The surface this binder covers is one face of a helix, together with a neighbouring loop and strands, on the SIMPL domain-containing protein from Tsukamurella. The binder is a helical minibinder of 75 residues. Every structure and binding outcome here comes from computation, not experiment.

Target sequence: MSEVEFIVRGSHRVHLPAERGTVALTISREGPEPDAVFSVVAAGAESLSQDIKKLHRPASGPVTWWSSERLLTGSRRPWNDKGKQLPLVYWARVSFRVKFSDFDELNRFAARVAQRDDAELDGTSWTLTDKRRTSVEAEVRSAAVRDARKRAQVYADALDLGRVRPVAVADPGMLGSSSQRSVGTESRLADMSLGAPPAAAAQIDQTPREITVQHDVEARFVATQILTPDRADG

Starting binder: SLERYNELVAEFAEKAREGDVEGATEAFKEVVKLYFKLQQEGDAEDLDFEDLIAVFKELQALKEKEEEESASENQ

Backbone model:
């Protein structure tokens, strides 16, 4: 019995509207007096915390989760070429992450932060809820497997062979020869590594981005030649 | 040092109990200056950062109370 093997890559991609937006921002100050630097940052962080608490309702939003890091402080001594010792520059900062389910409220919050002289918006990341991401990832993986089978069947049909049967399914890079994979992987990695940063920063434009969920699989199928057809008695 | 830090915090607390906003402000400045110095020397990890925040909040409350009393008297 002559079997033909098909080693194929299946892929599926969906685009979904974001369900959460997480604003990252930093309250900070530098200056020559440590108490002034500390006081501005501590007061600013407390004021912002109180604003966020007014919005924070885990189940209904508009803020479903937030955190702040510990207030960090430090100092440095600037250098000059003339050998004079410059005064110390003191600094303090607090970073916040604020997750919104309501994007009109996110945009109003970001506008308020942008007006503060002690704050800087670091960016916004857009995500699905954990529940939605889990279910979508399962569906996308299933669809990627079906895509691999469809692709193998197209090849089998073009060769006048029968229905393909699955032999192996694997995550990318776990199925084929390493020499073939190395060449193909390098081309794919180069393309992927030259892509934009994962969080394309439309920081000025806080428009929610679509979330792309994509998975690839590698699969091996076999098919055989169509055998002699049955004859009806007649 | 940690001993001096605790002394300055205690001085702040005394000034704050007395309602001495100017004295509490000066003590606070010294607490923060020493905190930064100890941090630069790598010794701040032994200090209770929450104490520093609490000192700051208490000073702000003192200033807010004094400000409210001044505004009320000006009406």
């Amino acid at each position: 019995m002559s079997e033909v093997e098909f080693i194929v890559r299946g892929s599926h991609r969906v685009h979904l509207p974001a369900e959460r937006g997480t604003v990252a921002l930093t309250i900070s100050r530098e200056g020559p007096e440590p108490d002034a630097v500390f006081s501005v940052v501590a007061a600013g962080a407390e004021s912002l915390s109180q604003d966020i608490k007014k919005l924070h309702r885990p189940a209904s939003g508009p803020v479903t989760w937030w955190s702040s890091e510990r207030l960090l402080t430090g100092s440095r001594r600037p250098w000059n070429d003339k050998g004079k010792q410059l005064p110390l520059v003191y600094w303090a900062r607090v970073s916040f992450r604020v997750k919104f389910s309501d994007f009109d409220e996110l945009n109003r919050f970001a506008a308020r932060v942008a007006q503060r002289d002690d704050a800087e918006l670091d960016g916004t990341s857009w995500t699905l809820t954990d529940k939605r991401r889990t279910s979508v990832e399962a569906e996308v993986r299933s669809a990627a497997v079906r895509d691999a089978r469809k692709r193998a069947q197209v090849y089998a049909d073009a060769l006048d062979l029968g229905r393909v049967r699955p032999v192996a399914v694997a995550d990318p890079g776990m199925l084929g020869s390493s020499s073939q994979r190395s060449v193909g992987t390098e081309s794919r990695l180069a393309d992927m590594s030259l892509g934009a940063p994962p969080a394309a920063a439309a920081q000025i434009d806080q428009t929610p981005r679509e979330i792309t969920v994509q998975h690839d699989v590698e699969a091996r199928f076999v098919a055989t030649q169509i055998l002699t057809p049955d004859r009806a008695d007649g | 040092s940690l001993e001096r830090y605790n002394e300055l915090v205690a001085e702040f607390a005394e000034k704050a109990r007395e309602g001495d906003v100017e004295g509490a402000t000066e003590a606070f400045k010294e607490v923060v200056k020493l905190y930064f110095k100890l941090q630069q020397e790598g010794d701040a990890e032994d200090l209770d950062f929450e104490d520093l925040i609490a000192v700051f909040k208490e000073l702000q409350a003192l200033k807010e109370k004094e400000e409210e009393e001044s505004a009320s008297e000006n009406q």

Binder helix 2 sets Phe28, Lys29 and Val32 against the target helix around Pro34, Asp35 and Phe38, while its Tyr35, Phe36, Gln39 and Gln40 reach the loop and strands. Binder helix 3 adds Phe49, Leu52, Phe56 and Lys57, the last forming a salt bridge with target Glu46.

Q: Does Lys33Ala leave the binder binding better or worse than the starting design?

A: Better, by prediction. Either side chain only grazes target Pro34, but binder Ile53 now settles against target Phe38. Alanine may help by stabilising helix 2, though the contacts do not establish that. This becomes the best design so far.

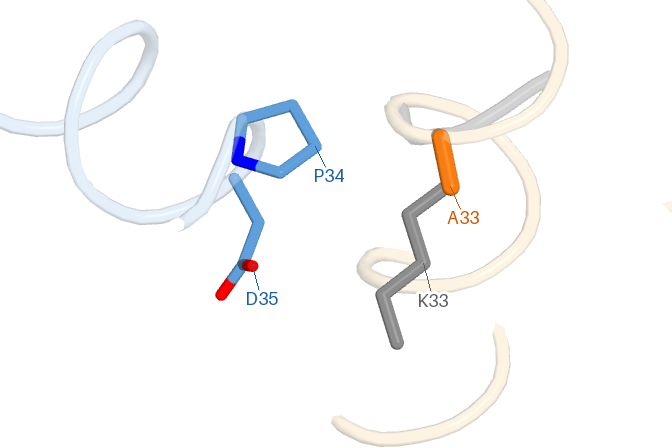
Lys33Ala near target Pro34 and Asp35, with the old side chain gray, the new one orange and target residues blue. Only one of the repeated predictions is pictured each time, with dashes for its possible hydrogen bonds; some don't hold up in repeat predictions, and the text doesn't count them.

Q: How does Phe56Ile change binding?

A: It erodes predicted binding. The ring on helix 3 covers target Phe38, Ser39, Ala42 and Ala43, whereas isoleucine reaches only Phe38. Contacts are both gained and lost elsewhere, but the reduced coverage is the likely cost. Phe56 stays.

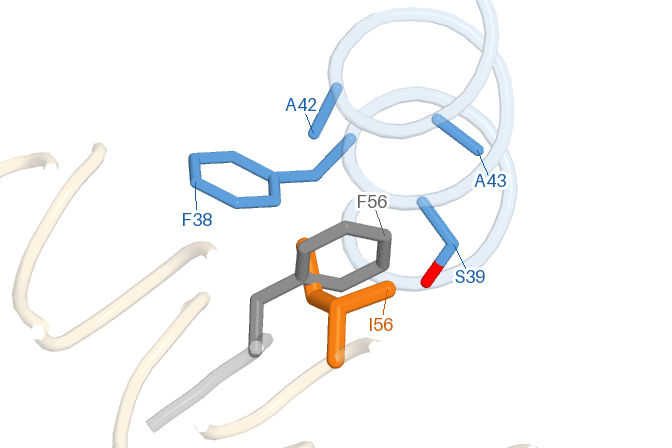
Phe56Ile beside target Phe38, Ser39, Ala42 and Ala43.

Q: Should Phe36Ile go into the next round?

A: No; it seems to undermine modelled binding severely. Phe36 bridges target Pro34 on the helix and Thr73, Gly74 and Tyr90 on the strands. With isoleucine, the binder has no reliable placement, perhaps because a shorter, branched side chain cannot span that gap.

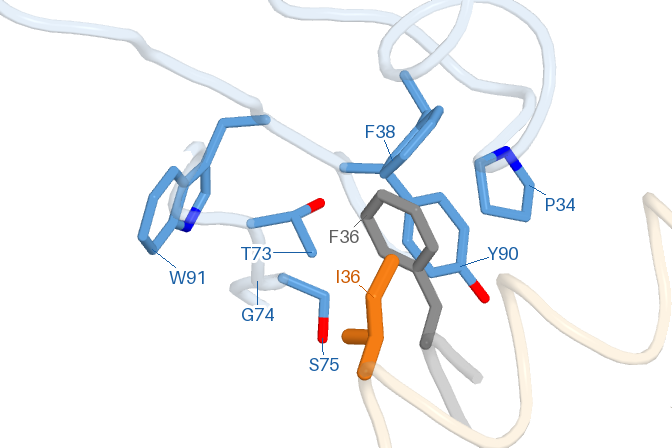
Phe36Ile among target residues including Pro34, Thr73, Gly74 and Tyr90.

Q: Is Lys29Glu + Phe49Tyr a stronger or weaker binder than the best design so far?

A: Much weaker, as computed, and it is dropped. Lys29 lies against target Asp35 and Phe49 against target Arg70 and Leu71; where their replacements sit is uncertain. Glutamate could repel Asp35, but this pair cannot separate that effect from tyrosine's added hydroxyl.

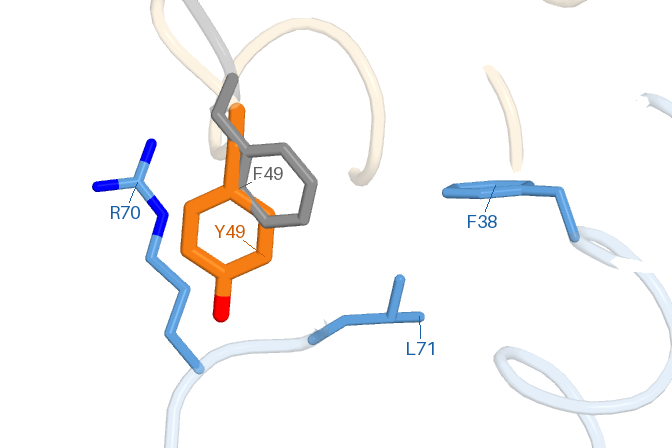
Phe49Tyr, overlaid on the earlier pose, near target Phe38, Arg70 and Leu71.

Q: How would binding shift if the binder took on Phe56Trp?

A: It is expected to stay about the same. Tryptophan covers target Phe38, Ser39, Ala42 and Ala43 just as phenylalanine does, suggesting that either flat ring fits over the small serine and alanine side chains. Phe56 is retained.

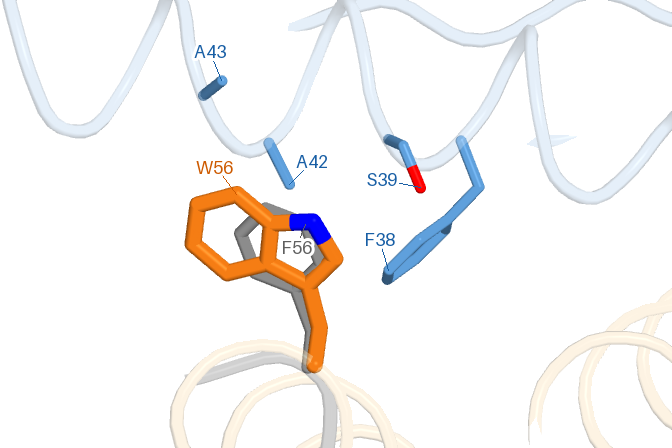
Phe56Trp beside target Phe38, Ser39, Ala42 and Ala43.

Q: Does Phe28Met leave binding better or worse than in the best design so far?

A: Far worse, in the prediction, so it is not kept. Binder Phe28 rests on target Phe38, and the methionine variant finds no convincing fit. A flexible chain may be a poor substitute for a rigid aromatic ring here.

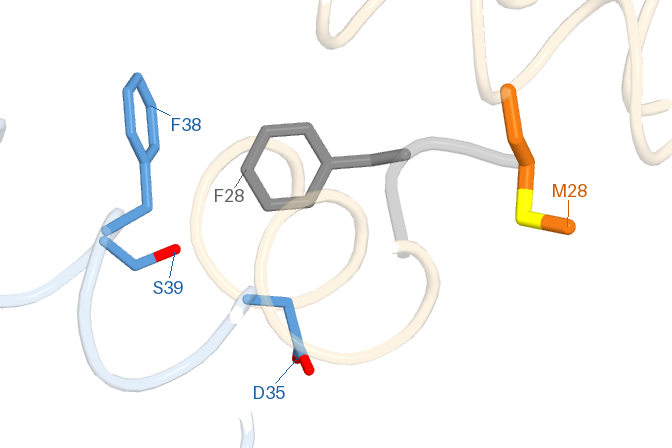
Phe28Met, overlaid on the earlier pose, near target Asp35, Phe38 and Ser39.

Q: Briefly, what does Phe56Leu do to binding?

A: It lowers predicted binding and is set aside. Leucine keeps target Phe38 and Ser39 but loses Ala42 and Ala43. As with isoleucine, being hydrophobic seems insufficient without an aromatic ring's reach.

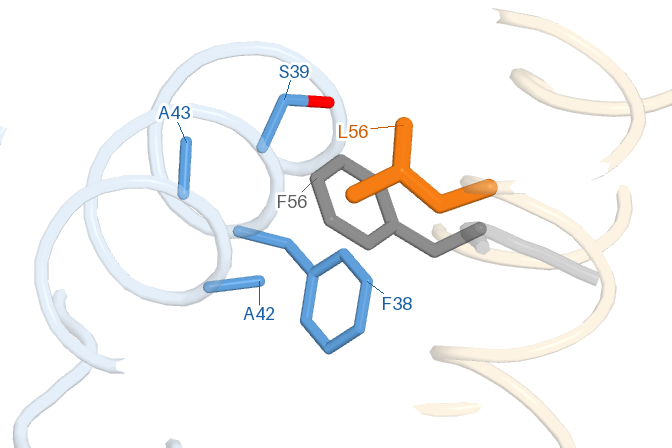
Phe56Leu beside target Phe38, Ser39, Ala42 and Ala43.

Q: Should Gln40Trp + Phe49Ile be carried forward?

A: No; computed binding falls sharply. Gln40 hydrogen-bonds to target Ser75 and Phe49 leans on the target loop, but the variant gives no trustworthy contacts to compare. Tryptophan may crowd the strand, though either change could be responsible.

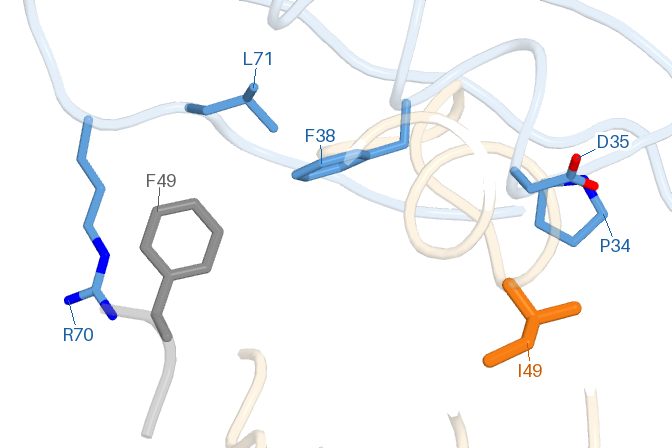
Phe49Ile, overlaid on the earlier pose, near target residues including Phe38, Arg70 and Leu71.

Q: Is the Gln40Tyr variant stronger or weaker than the best design so far?

A: Far weaker, by prediction, and it is discarded. The amide that bonds to target Ser75 gives way to a large ring, and the binder's position becomes uncertain. This single change supports the idea that position 40 tolerates bulk poorly.

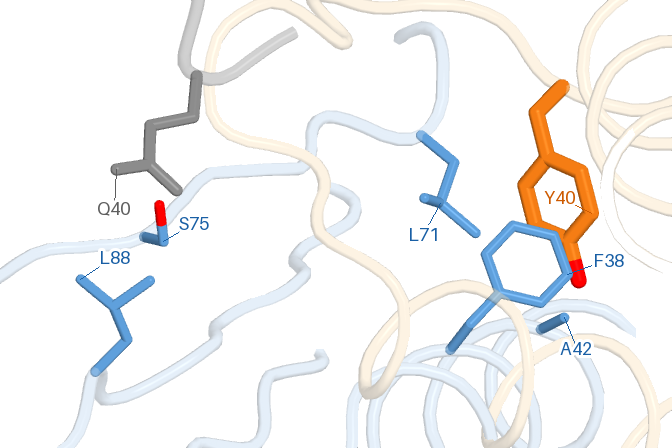
Gln40Tyr, overlaid on the earlier pose, with target residues including Ser75 and Leu88.

Q: How would binding shift with Lys29Gln?

A: It is predicted to weaken greatly, so Lys29 stays. Lysine puts a positive side chain against target Asp35; with neutral glutamine, no dependable complex emerges. Charge attraction plausibly matters here, which also fits the earlier variant containing glutamate.

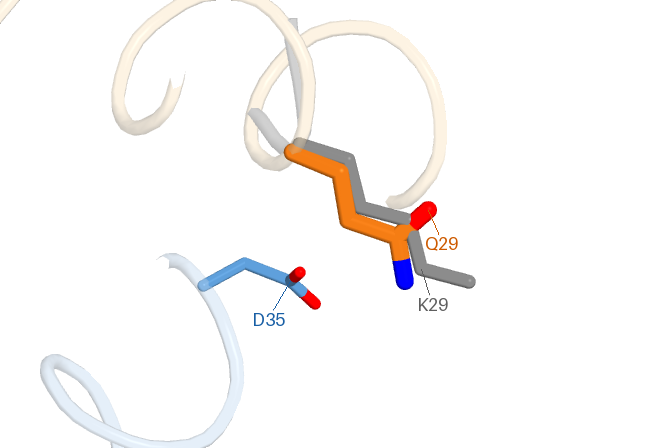
Lys29Gln, overlaid on the earlier pose, beside target Asp35.

Q: Does Gln39Leu leave the binder binding the target better or worse than the best design so far?

A: Much worse, as modelled. Gln39 both touches and hydrogen-bonds to target Thr73. A leucine side chain cannot form such bonds, which may be why this variant has no clear docking position. Gln39 remains.

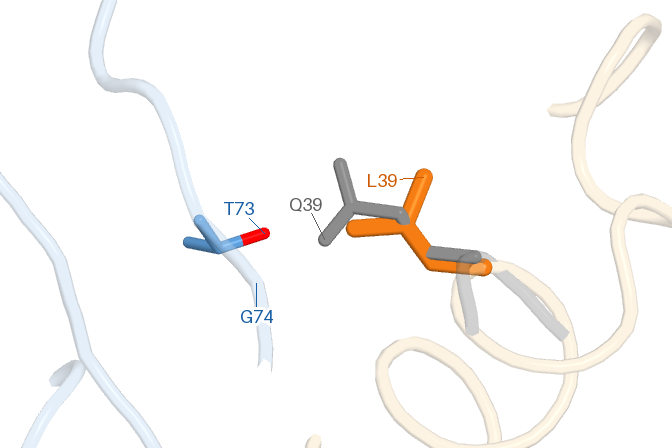
Gln39Leu beside target Thr73 and Gly74.

Q: In short, how does Ala33Gln + Phe36Leu affect binding?

A: It erodes predicted binding heavily, and neither change is kept. Ala33 hardly meets target Pro34, while Phe36 links the target's helix and strands; the new contacts cannot be assigned. Losing the ring is the likelier cause, given Phe36Ile, but glutamine may contribute.

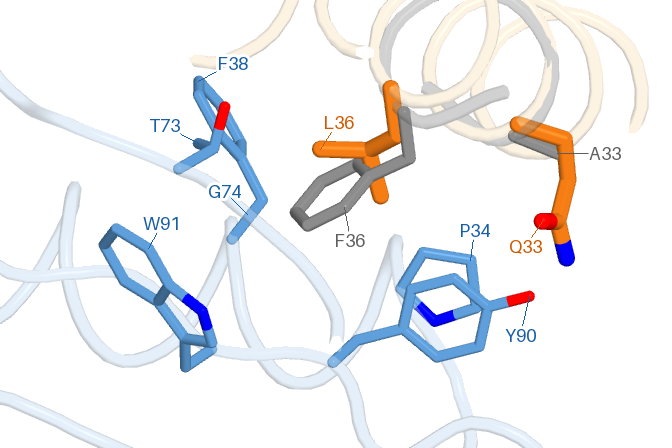
Ala33Gln + Phe36Leu, overlaid on the earlier pose, near target residues including Pro34, Thr73 and Tyr90.

Q: Should Phe28Tyr + Gln40Ala go into the next round?

A: Yes; the pair seems to boost modelled binding. Tyr28 exchanges packing on target Phe38 for a hydrogen bond to Ser39. Ala40 gives up the bond to target Ser75, merely brushing it and Leu88. Meanwhile, binder Phe36 gains target Phe38 and loses Gly74. A ring with a polar tip may suit position 28, and a small residue position 40, but neither earns the credit alone. Both join Ala33 in the best design so far.

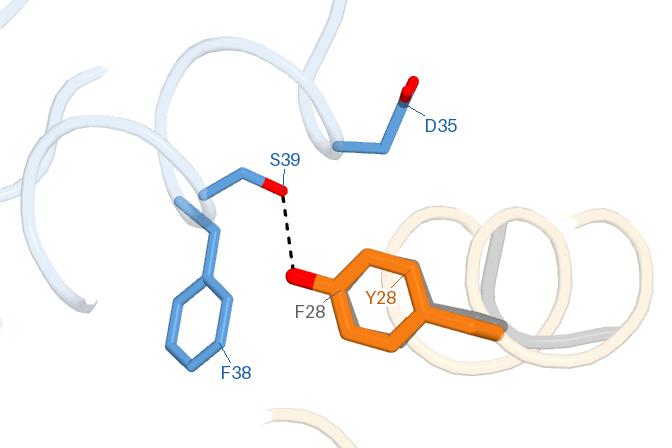
Phe28Tyr near target Asp35, Phe38 and Ser39.

Q: Is the Phe49Ser variant stronger or weaker than the best design so far?

A: Stronger, as computed, and it is carried forward. At this stage Phe49 contacts target Phe38, Arg70 and Leu71. Serine still touches Leu71 and hydrogen-bonds to its backbone, suggesting that a small polar group suits this loop.

Elsewhere, binder Tyr35 meets target Thr73, binder Phe36 recovers Gly74, and binder Lys57 regains the Glu46 salt bridge seen at the start. Binder Gln39 loses its packing and backbone bond with Thr73. The benefit may therefore be spread across the interface.

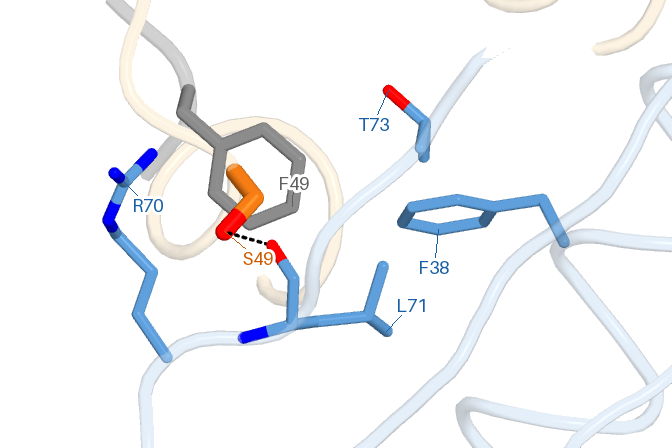
Phe49Ser near target Phe38, Arg70, Leu71 and Thr73.

Q: How would binding shift if the binder took on Ala54Ser?

A: Hardly at all, according to the prediction. Neither residue makes a lasting target contact from this spot on helix 3, so the hydroxyl probably has little to offer. Ala54 stays.

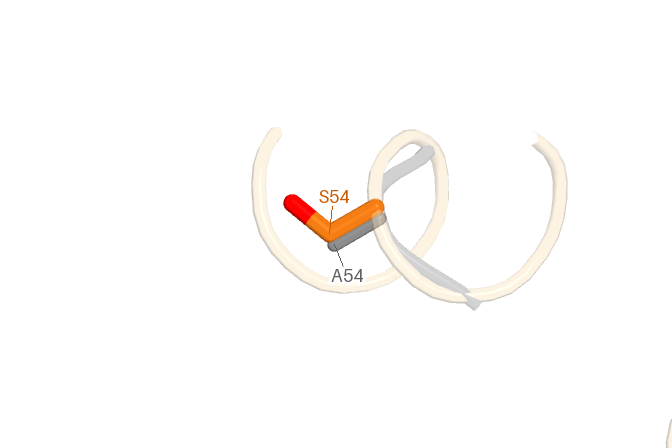
Ala54Ser, with no target residue close enough to be drawn.

Q: Does Val32Leu + Leu52Phe leave binding better or worse than in the best design so far?

A: Far worse, by prediction, and the pair is dropped. Val32 nestles among target Pro34, Asp35 and Phe38, and Leu52 also meets Phe38. With both enlarged, the binder cannot be placed reliably. Crowding around Phe38 is plausible, though neither change is tested alone.

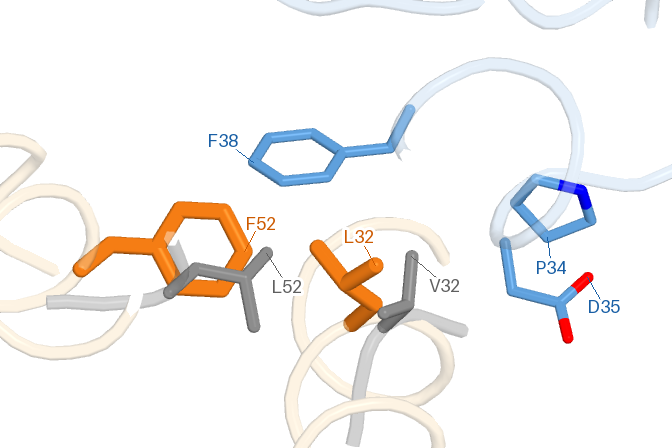
Val32Leu + Leu52Phe near target Pro34, Asp35 and Phe38.

The best design overall carries Phe28Tyr + Lys33Ala + Gln40Ala + Phe49Ser. It is predicted to bind far better than the start, with a confidently modelled interface.

Final binder: SLERYNELVAEFAEKAREGDVEGATEAYKEVVALYFKLQAEGDAEDLDSEDLIAVFKELQALKEKEEEESASENQ

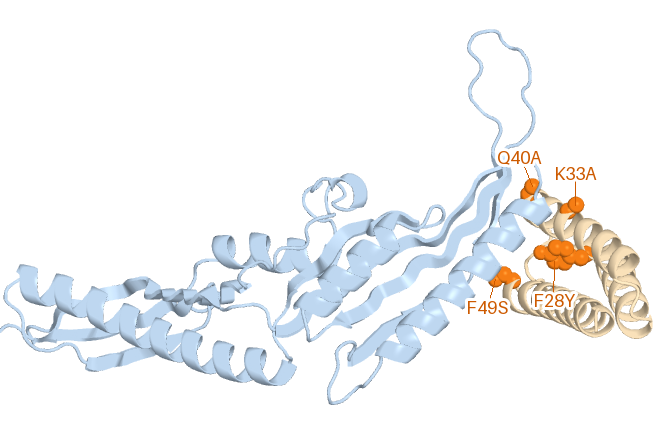
The final complex, with the target pale blue, the binder pale orange and side chains that differ from the start as orange spheres.

For this target, the predictions favor a hydrophobic centre around its Phe38, supplied by binder Val32, Phe36, Leu52 and Ile53. They favor phenylalanine at binder position 36 to bridge helix and strands, and phenylalanine or tryptophan at 56 to cover target Ala42 and Ala43. Around that centre, the preferred design pairs binder Tyr28 with target Ser39, Lys29 with Asp35, Gln39 with Thr73, Ser49 with the Leu71 backbone, and Lys57 with Glu46, leaving small alanines at 33 and 40.

In the binder, the predictions argue against replacing the rings at 28, 36 or 56 with nonaromatic hydrophobic chains, removing the positive charge at 29 or the amide at 39, putting a bulky ring at 40, and enlarging 32 and 52 together.